# Nanobody design against a Larkinella TfoX/Sxy family protein

The target is a TfoX/Sxy family protein from Larkinella, or possibly one domain of it.

Target sequence: MAYNEKLANRVREELASFPTLEEQTKRGGLSFRIDHKLVVHVKDDELMIRCEKEMTDELSGRPGARPYVMKGRQVMKGWLLIDPVGTSRQADLTDWLIITLAATARAKTTRKRAK

Starting nanobody, numbered sequentially along the chain: QVKLQESGGGLVQPGESLTLSCAVSVRRLIIEFMGWYRQAPGKQREMVASIDSDRDTDYLDSVKGRFTVSRDNTKNTVKLQMNSLKPEDTAIYYCNAEVDEDGDFEDYWGQGTQVTVSS

This is the structural model for those sequences.
């Protein structure tokens, strides 16, 4: 298993009030979904969250935060990785969860839907 | 299912131009990055040009000023305009797409198209 169980438990406790909360092991980590949309992915000691694309640069300036980068240089706007510095305080973790919940609520459904 | 189909490769002389094109077959998915990689025999695959959904670009230093990448977000096509071609540009060129599947980032590749610049 490649994710911090204590961090995952802290996320689980914060999100427990959502009746549609789902957990799924994926890519060696633990994904938390609400209404089938990813709100948090926990891998190693890090949190991956959704944010508004236009907020990626600003939020990356917070302690422990950086944009999700593929292949060493491709910035995936709208997604952040948060190191233990950014999650060690419960208030900071709560703030990140508020951000990803708000962004997830506004995210377009990318799954096929009936017409 | 995501499929990539390259076109436009061929044999040219130094100083000539080529345009590579790639059509990305995808349904209801967001393609965050489209781009081109190349691999010469005995070399590692290297990024040549990348363009994100906001059309911000990134280039390999040795091709800056000679190559231009562009994308059409409506048709999900990416093109590479290659000007002032040199023998050193000889390689198989691969189209690449980075797809955001609701936080599952997937990496898709075409089969490659040969570009040969005669020496």

All structures here are predicted, and every reported effect rests on a computed score for the interface, with nothing measured.

1. With F33M, D58N and D107T, the candidate scores far below the starting design, which stays in place. In the starting binder, F33 in CDR1 rests against target Q74, V75 and M76, while D58 in CDR2 and D107 in CDR3 form salt bridges with target R73 and K71. Neutral side chains cannot keep those charge pairs, which may contribute, but the candidate has no reliable predicted placement from which to read new contacts.

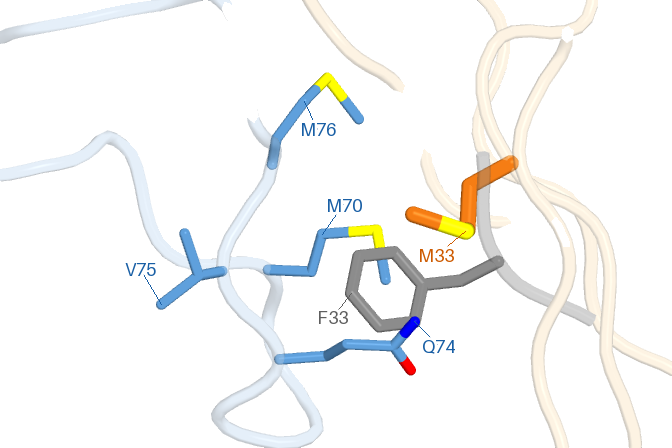
F33M near target M70, Q74, V75 and M76, with the old side chain gray, the new one orange and target residues blue. Each close-up shows one of several predicted models, with close polar atoms joined by dashes; a bond that most other predictions lack is treated as absent in the text.

2. The combination F33I, S53D and D100E scores above the start and becomes the best design so far. Binder S53 in CDR2 only grazes target K53, whereas the aspartate forms a salt bridge with it. The smaller binder I33 keeps the contacts with target Q74 and M76 but lets go of V75. In CDR3, E100 still lies against target W79, trading a hydrogen bond to it for a backbone hydrogen bond with target R111. The added charge pair is a plausible benefit, though no change is tested alone.

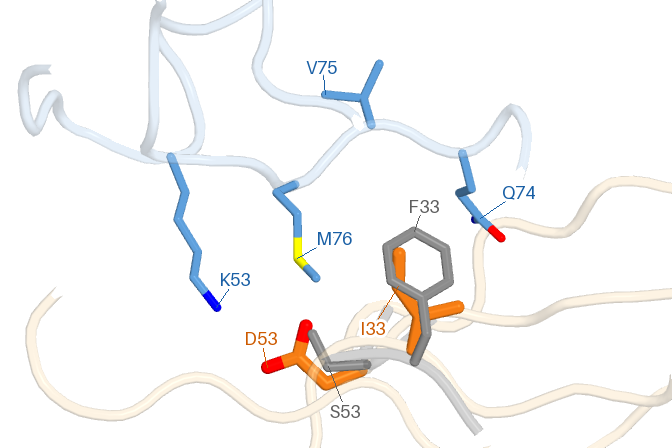
F33I and S53D with target K53, Q74, V75 and M76.

3. R27E, E98D and D102F together are expected to hurt greatly and are dropped. No dependable complex is predicted. Binder R27 in CDR1 has no lasting contact to lose, and E98 in CDR3 touches target M70. Its loop neighbor D102 does more, pairing with target R33 and R50 and hydrogen bonding to the backbone of target L38. Phenylalanine can do neither with its side chain, making it a reasonable suspect.

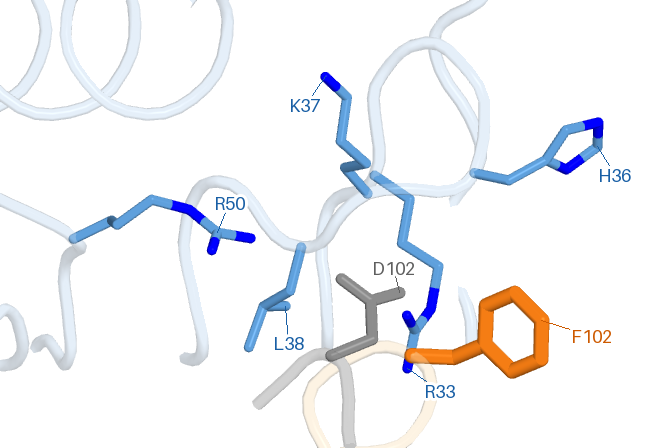
D102F among target R33, H36, K37, L38 and R50.

4. E98I and F105L, both in CDR3, are expected to help, and this candidate takes over as the best design so far. Binder E98 touches target M70, and isoleucine reaches both M70 and M76. Binder L105 gives up the phenylalanine's contact with target M48 but keeps Y68, M70, M76 and W79. These methionines and aromatic rings make a nonpolar patch, which probably suits isoleucine better than a charged glutamate. The binder also moves: its E100 gains a salt bridge with target R50, and its D54 loses one with target K77.

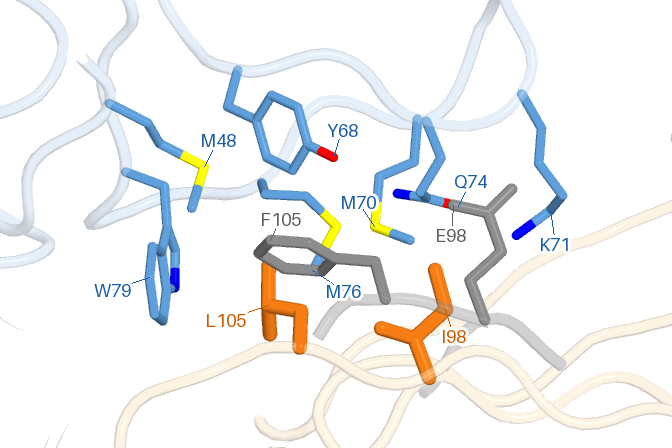
E98I and F105L beside target M48, Y68, M70, M76 and W79.

5. The candidate carrying S50Q and G103I scores far below the best design so far and is set aside. Binder S50 in CDR2 hydrogen bonds to target Q74, which the longer glutamine merely brushes. Binder G103 in CDR3 sits lightly by target L38, R50 and W79, but isoleucine ends up against target K26 and H41. The binder shifts, and its E32 separates from target K53. There may be too little room for a larger side chain at either changed position.

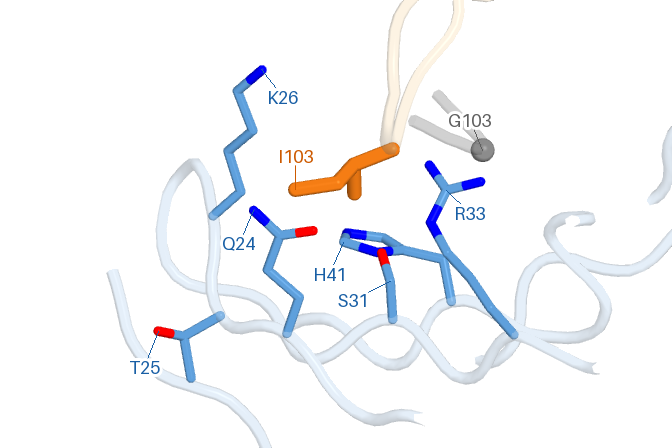
G103I near target K26, R33 and H41, with the old binder laid onto the new pose.

6. G103V with D104P also scores far lower, so neither is kept. Binder D104 in CDR3 forms salt bridges with target K26, R27 and R33. Proline loses them and touches target H41, while binder V103 meets target K26 in a shifted complex. Besides removing a well-placed charge, the pair swaps a flexible stretch of backbone for a restricted one, which could disturb the loop.

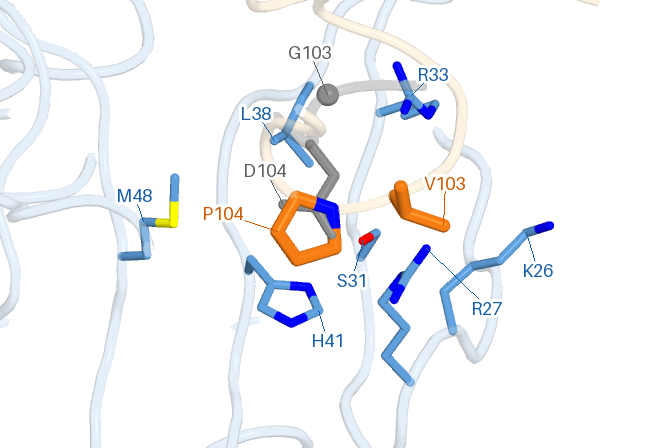
G103V and D104P near target K26, R27, R33 and H41, with the old binder laid onto the new pose.

7. R28L, N96Y and G103R are expected to hurt badly and are not carried forward. In CDR1, binder R28 has no persistent partner, and leucine makes only glancing contact around target T110 and R111. In CDR3, N96 hydrogen bonds to target K71, whereas tyrosine bonds to Q74. Binder R103 lies against target K37, L38 and A107 and brings a positive charge close to target R50. Repulsion may add to the cost of replacing the glycine, and the binder again shifts.

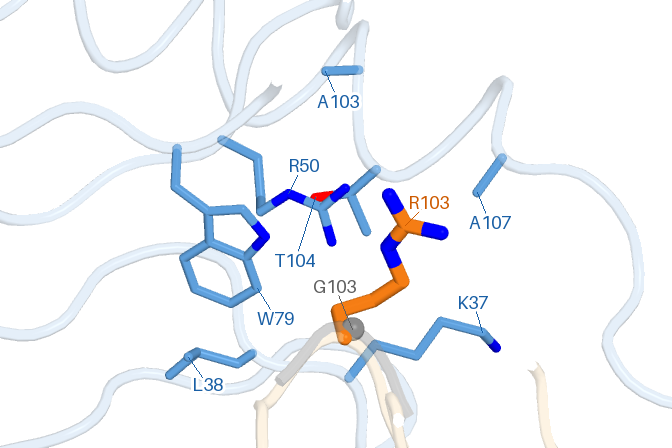
G103R with target K37, L38, R50, W79 and A107.

8. Making R28D and L29F in CDR1 gives a candidate that scores above the best design so far and replaces it. Where binder R28 has no regular contact, D28 lies against target R113. Binder L29 touches target T110, and the larger phenylalanine meets K115. This end of the target is rich in lysine and arginine, so exchanging a positive charge for a negative one may be favorable even without a salt bridge. The ring could also cover the nonpolar stem of the lysine, and the two contributions cannot be separated.

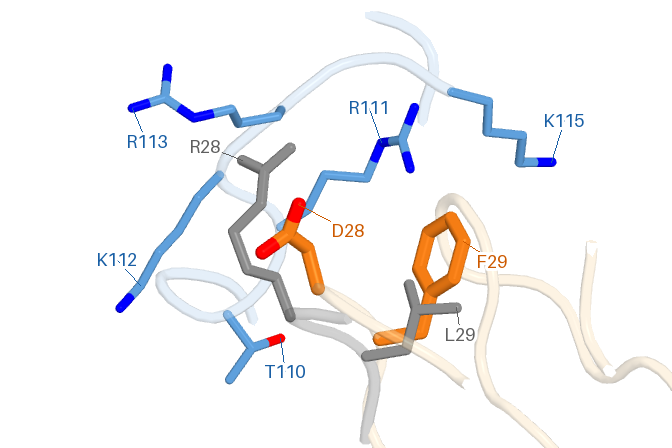
R28D and L29F beside target T110, R111, K112, R113 and K115.

9. Y59I plus L105I is expected to hurt considerably, and both are discarded. Binder Y59 in CDR2 has a backbone hydrogen bond with target R73, which disappears with isoleucine. Binder I105 keeps target Y68, M70 and W79 and gains a backbone hydrogen bond with target R27, but loses M76. Binder Y37 and N96 also part from target K71. Isoleucine branches closer to the backbone than leucine does, so it may fit the nonpolar patch less well despite its equal size.

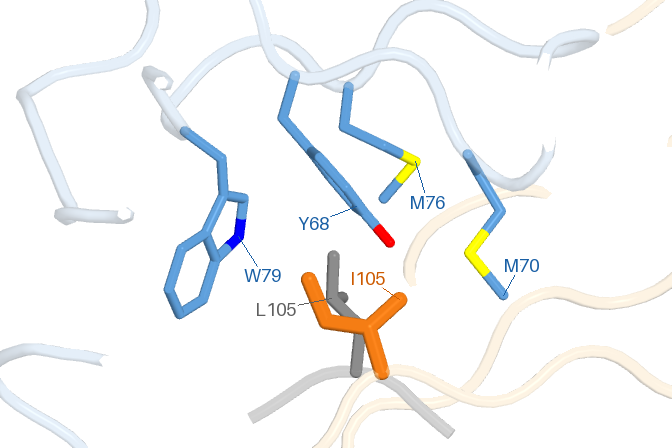
L105I against target Y68, M70, M76 and W79.

10. With D52N and D107S, the candidate scores well below the best design so far and goes no further. Binder D52 in CDR2 pairs with target K77, but asparagine turns to hydrogen bond with Q74. Binder D107 pairs with target K71, and serine finds no stable partner. Binder D56 loses its salt bridge with K77 as well. Neutral polar groups appear to be poor substitutes for acids at one or both lysines.

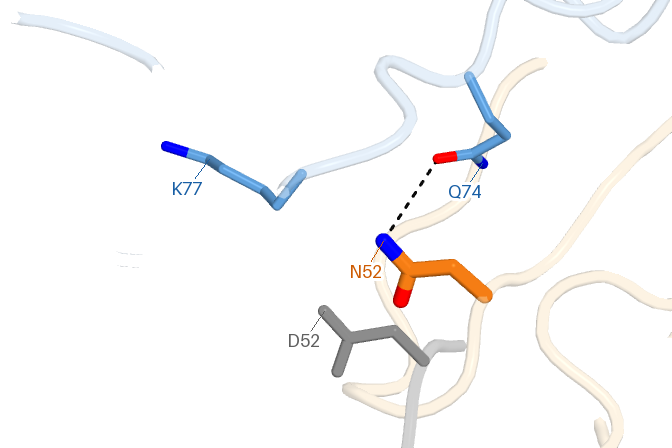
D52N with target Q74 and K77.

11. E32H, E100D and D102L score below the best design so far, which is retained. Histidine at binder position 32 in CDR1 loses the salt bridge with target K53, though it stays against W79, touches M76 and bonds to the backbone of K77. Binder D100 keeps the glutamate's contacts with target R50 and W79. Binder L102 loses the salt bridge with target R111 but holds the backbone pairing with L38 and touches target K37 and T109. These preserved contacts may limit the damage as the binder shifts.

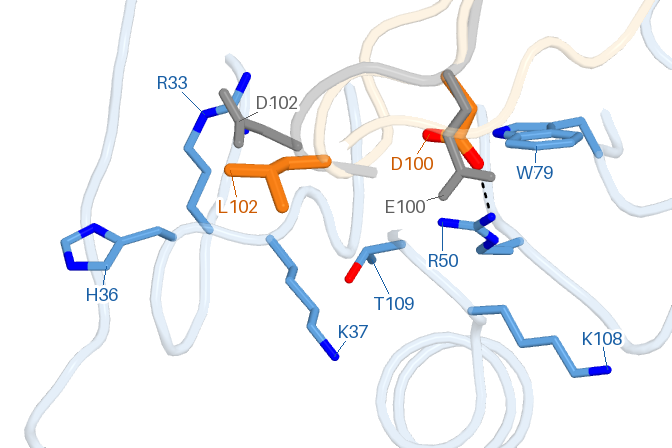
E100D and D102L near target R33, K37, R50, W79 and T109.

12. The CDR2 pair S50G and D53F is expected to hurt severely and is left behind. Glycine removes the hydrogen bond from binder S50 to target Q74 and only skims target M76. Phenylalanine removes the salt bridge from binder D53 to target K53 and makes faint contact with target R33. The binder adopts a different pose, suggesting that these polar contacts help position it.

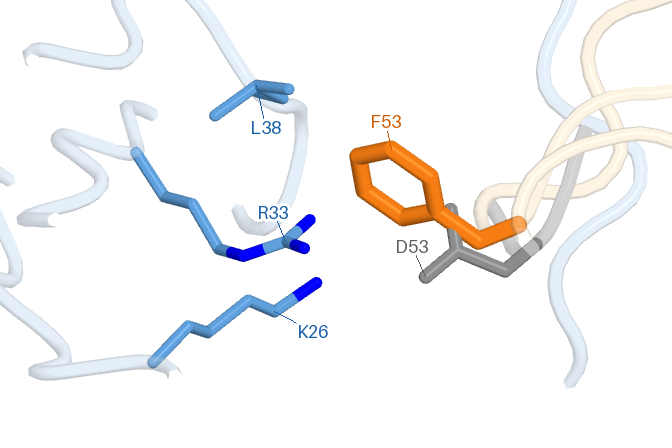
D53F near target K26, R33 and L38, with the old binder laid onto the new pose.

13. A candidate with E100L and D102R scores far below the best design so far, which stands. The binder's E100 and D102 pair with target R50 and R111 respectively. The changes remove both acids and introduce an arginine into already positive surroundings. A charge mismatch is a likely explanation, although the predicted complex is too uncertain to show it.

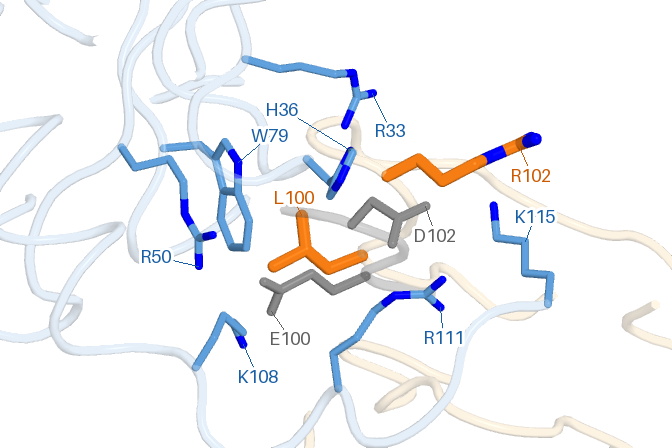
E100L and D102R near target R33, R50, W79 and R111, with the variant laid onto the earlier pose.

14. D52L, Y59A and E101D are expected to hurt and are not adopted. Binder L52 and A59 make no lasting contacts, giving up the salt bridge with target K77 and the backbone hydrogen bond with target R73. In CDR3, E101 pairs with target K115, whereas D101 pairs with target K26 and R27 in a different binding pose. Since the whole binder is rearranged, the new salt bridges say little about aspartate in the earlier setting.

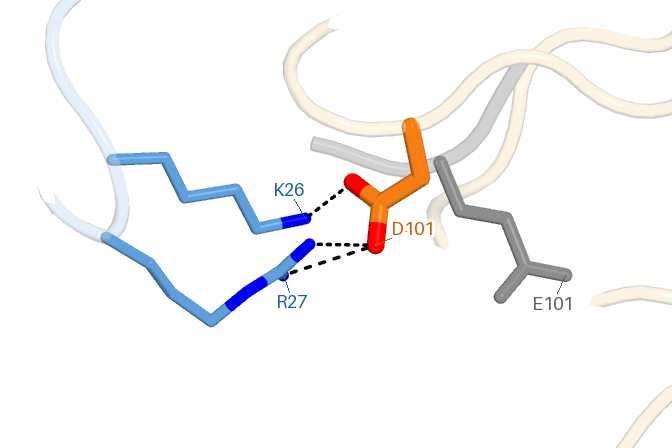
E101D with target K26 and R27, the old binder laid onto the new pose.

15. N96D combined with L105M scores far lower than the best design so far and is dropped. Aspartate might seem a natural partner for target K71, yet binder D96 loses the asparagine's hydrogen bond and makes no consistent contact. Binder M105 still touches target Y68, M70, M76 and W79, adding a backbone hydrogen bond with Y68. The binder shifts, losing the contacts of its E32 with target K53 and its Y37 with target K71. An acid evidently needs suitable geometry as well as a nearby positive charge.

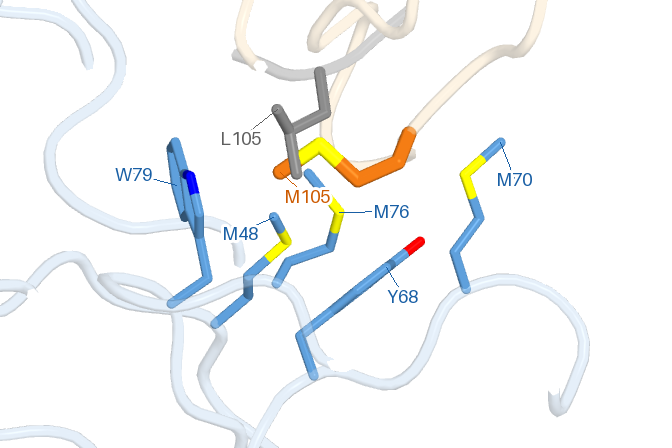
L105M beside target M48, Y68, M70, M76 and W79.

16. D28E and E101D are expected to hurt a great deal, so the best design so far is unchanged. Binder E28 leaves target R113 and only grazes K112. Binder D101 loses the salt bridge with target K115 and forms a backbone hydrogen bond with target R27 as the complex shifts. Both changes preserve charge, which suggests that side-chain length matters at one or both positions.

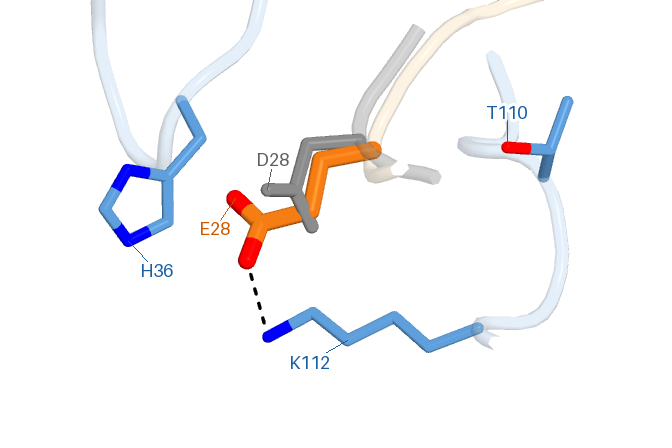
D28E near target H36, T110 and K112, with the old binder laid onto the new pose.

17. The set D28F, D102R and G103D scores far below the best design so far and is not kept. Binder F28 loses target R113, and R102 loses the aspartate's links to target R33, L38 and R111. Binder D103 touches target R33 without forming a salt bridge, so moving the acid one place along the loop does not appear to compensate. In the shifted complex, binder S50 and D52 also release target Q74 and K77.

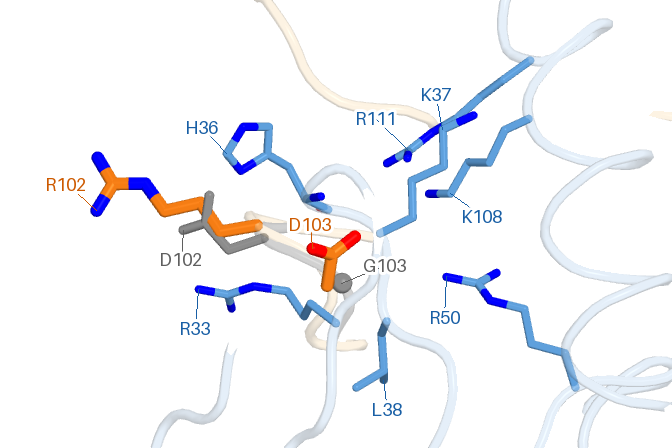
D102R and G103D near target R33, L38, R50 and R111, with the old binder laid onto the new pose.

18. E32G and D56Y are expected to hurt heavily, and neither is retained. Binder E32 pairs with target K53 and rests against W79, while binder D56 in CDR2 pairs with target K77. Glycine offers no side chain and tyrosine no charge. Losing these anchors may be why the candidate cannot be placed with confidence.

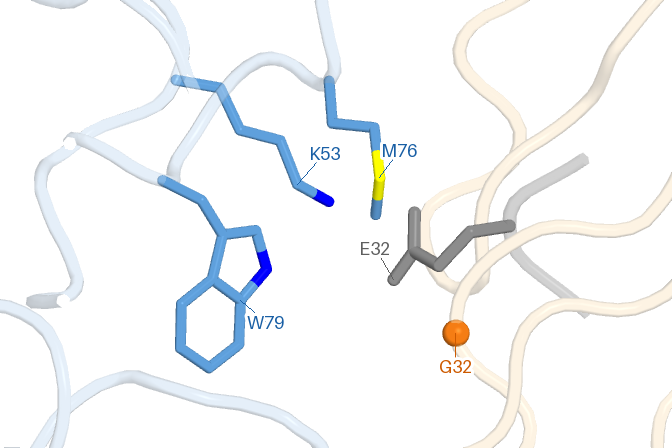
E32G with target K53, M76 and W79.

19. With D28G and E100V, the candidate scores far below the best design so far and is set aside, with no trustworthy complex predicted. Glycine removes the side chain that meets target R113. Valine cannot reproduce the salt bridge from binder E100 to target R50, even if it could touch W79. As with leucine earlier, the result is consistent with a need for an acid at position 100, though accompanying changes leave that uncertain.

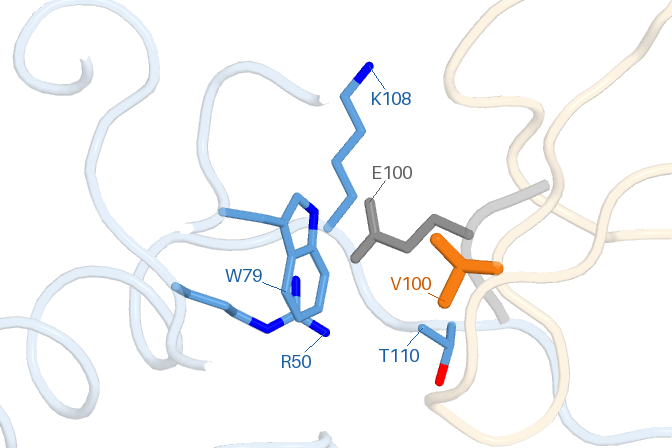
E100V near target R50, W79, K108 and T110.

The best design overall is candidate 8, which carries R28D, L29F, F33I, S53D, E98I, D100E and F105L. It scores far above the start, and its interface is predicted with confidence.

Final sequence: QVKLQESGGGLVQPGESLTLSCAVSVRDFIIEIMGWYRQAPGKQREMVASIDDDRDTDYLDSVKGRFTVSRDNTKNTVKLQMNSLKPEDTAIYYCNAIVEEDGDLEDYWGQGTQVTVSS

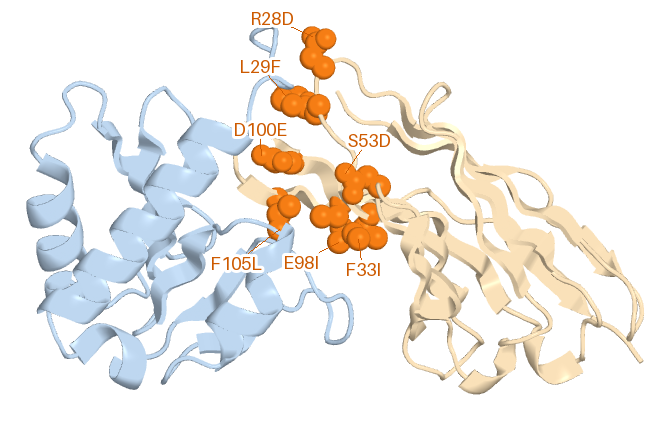
The final complex, with the target pale blue, the binder pale orange and side chains that differ from the start as orange spheres.

The predictions favor a binder with a compact nonpolar center surrounded by acids. At the center, binder I33, I98 and L105 cover the patch formed by target Y68, M70, M76 and W79. Around it, binder E32 and D53 pair with target K53, D52 and D56 with K77, D58 with R73, and D107 with K71. Along CDR3, binder E100 pairs with target R50, E101 with K115, D102 with R111, and D104 with K26, R27 and R33. Binder D28 and F29 meet the target's basic tail.

The predictions also favor keeping the binder's small hydrogen-bonding residues S50 and N96, along with Y59 and G103. They weigh against stripping away the acids, putting arginine at binder position 102, or adding any of the tested side chains at 103. Even conservative swaps at 28, 101 and 105 deserve caution. Because every candidate combines changes, these preferences are inferences about individual positions, and whether any design actually binds remains unknown.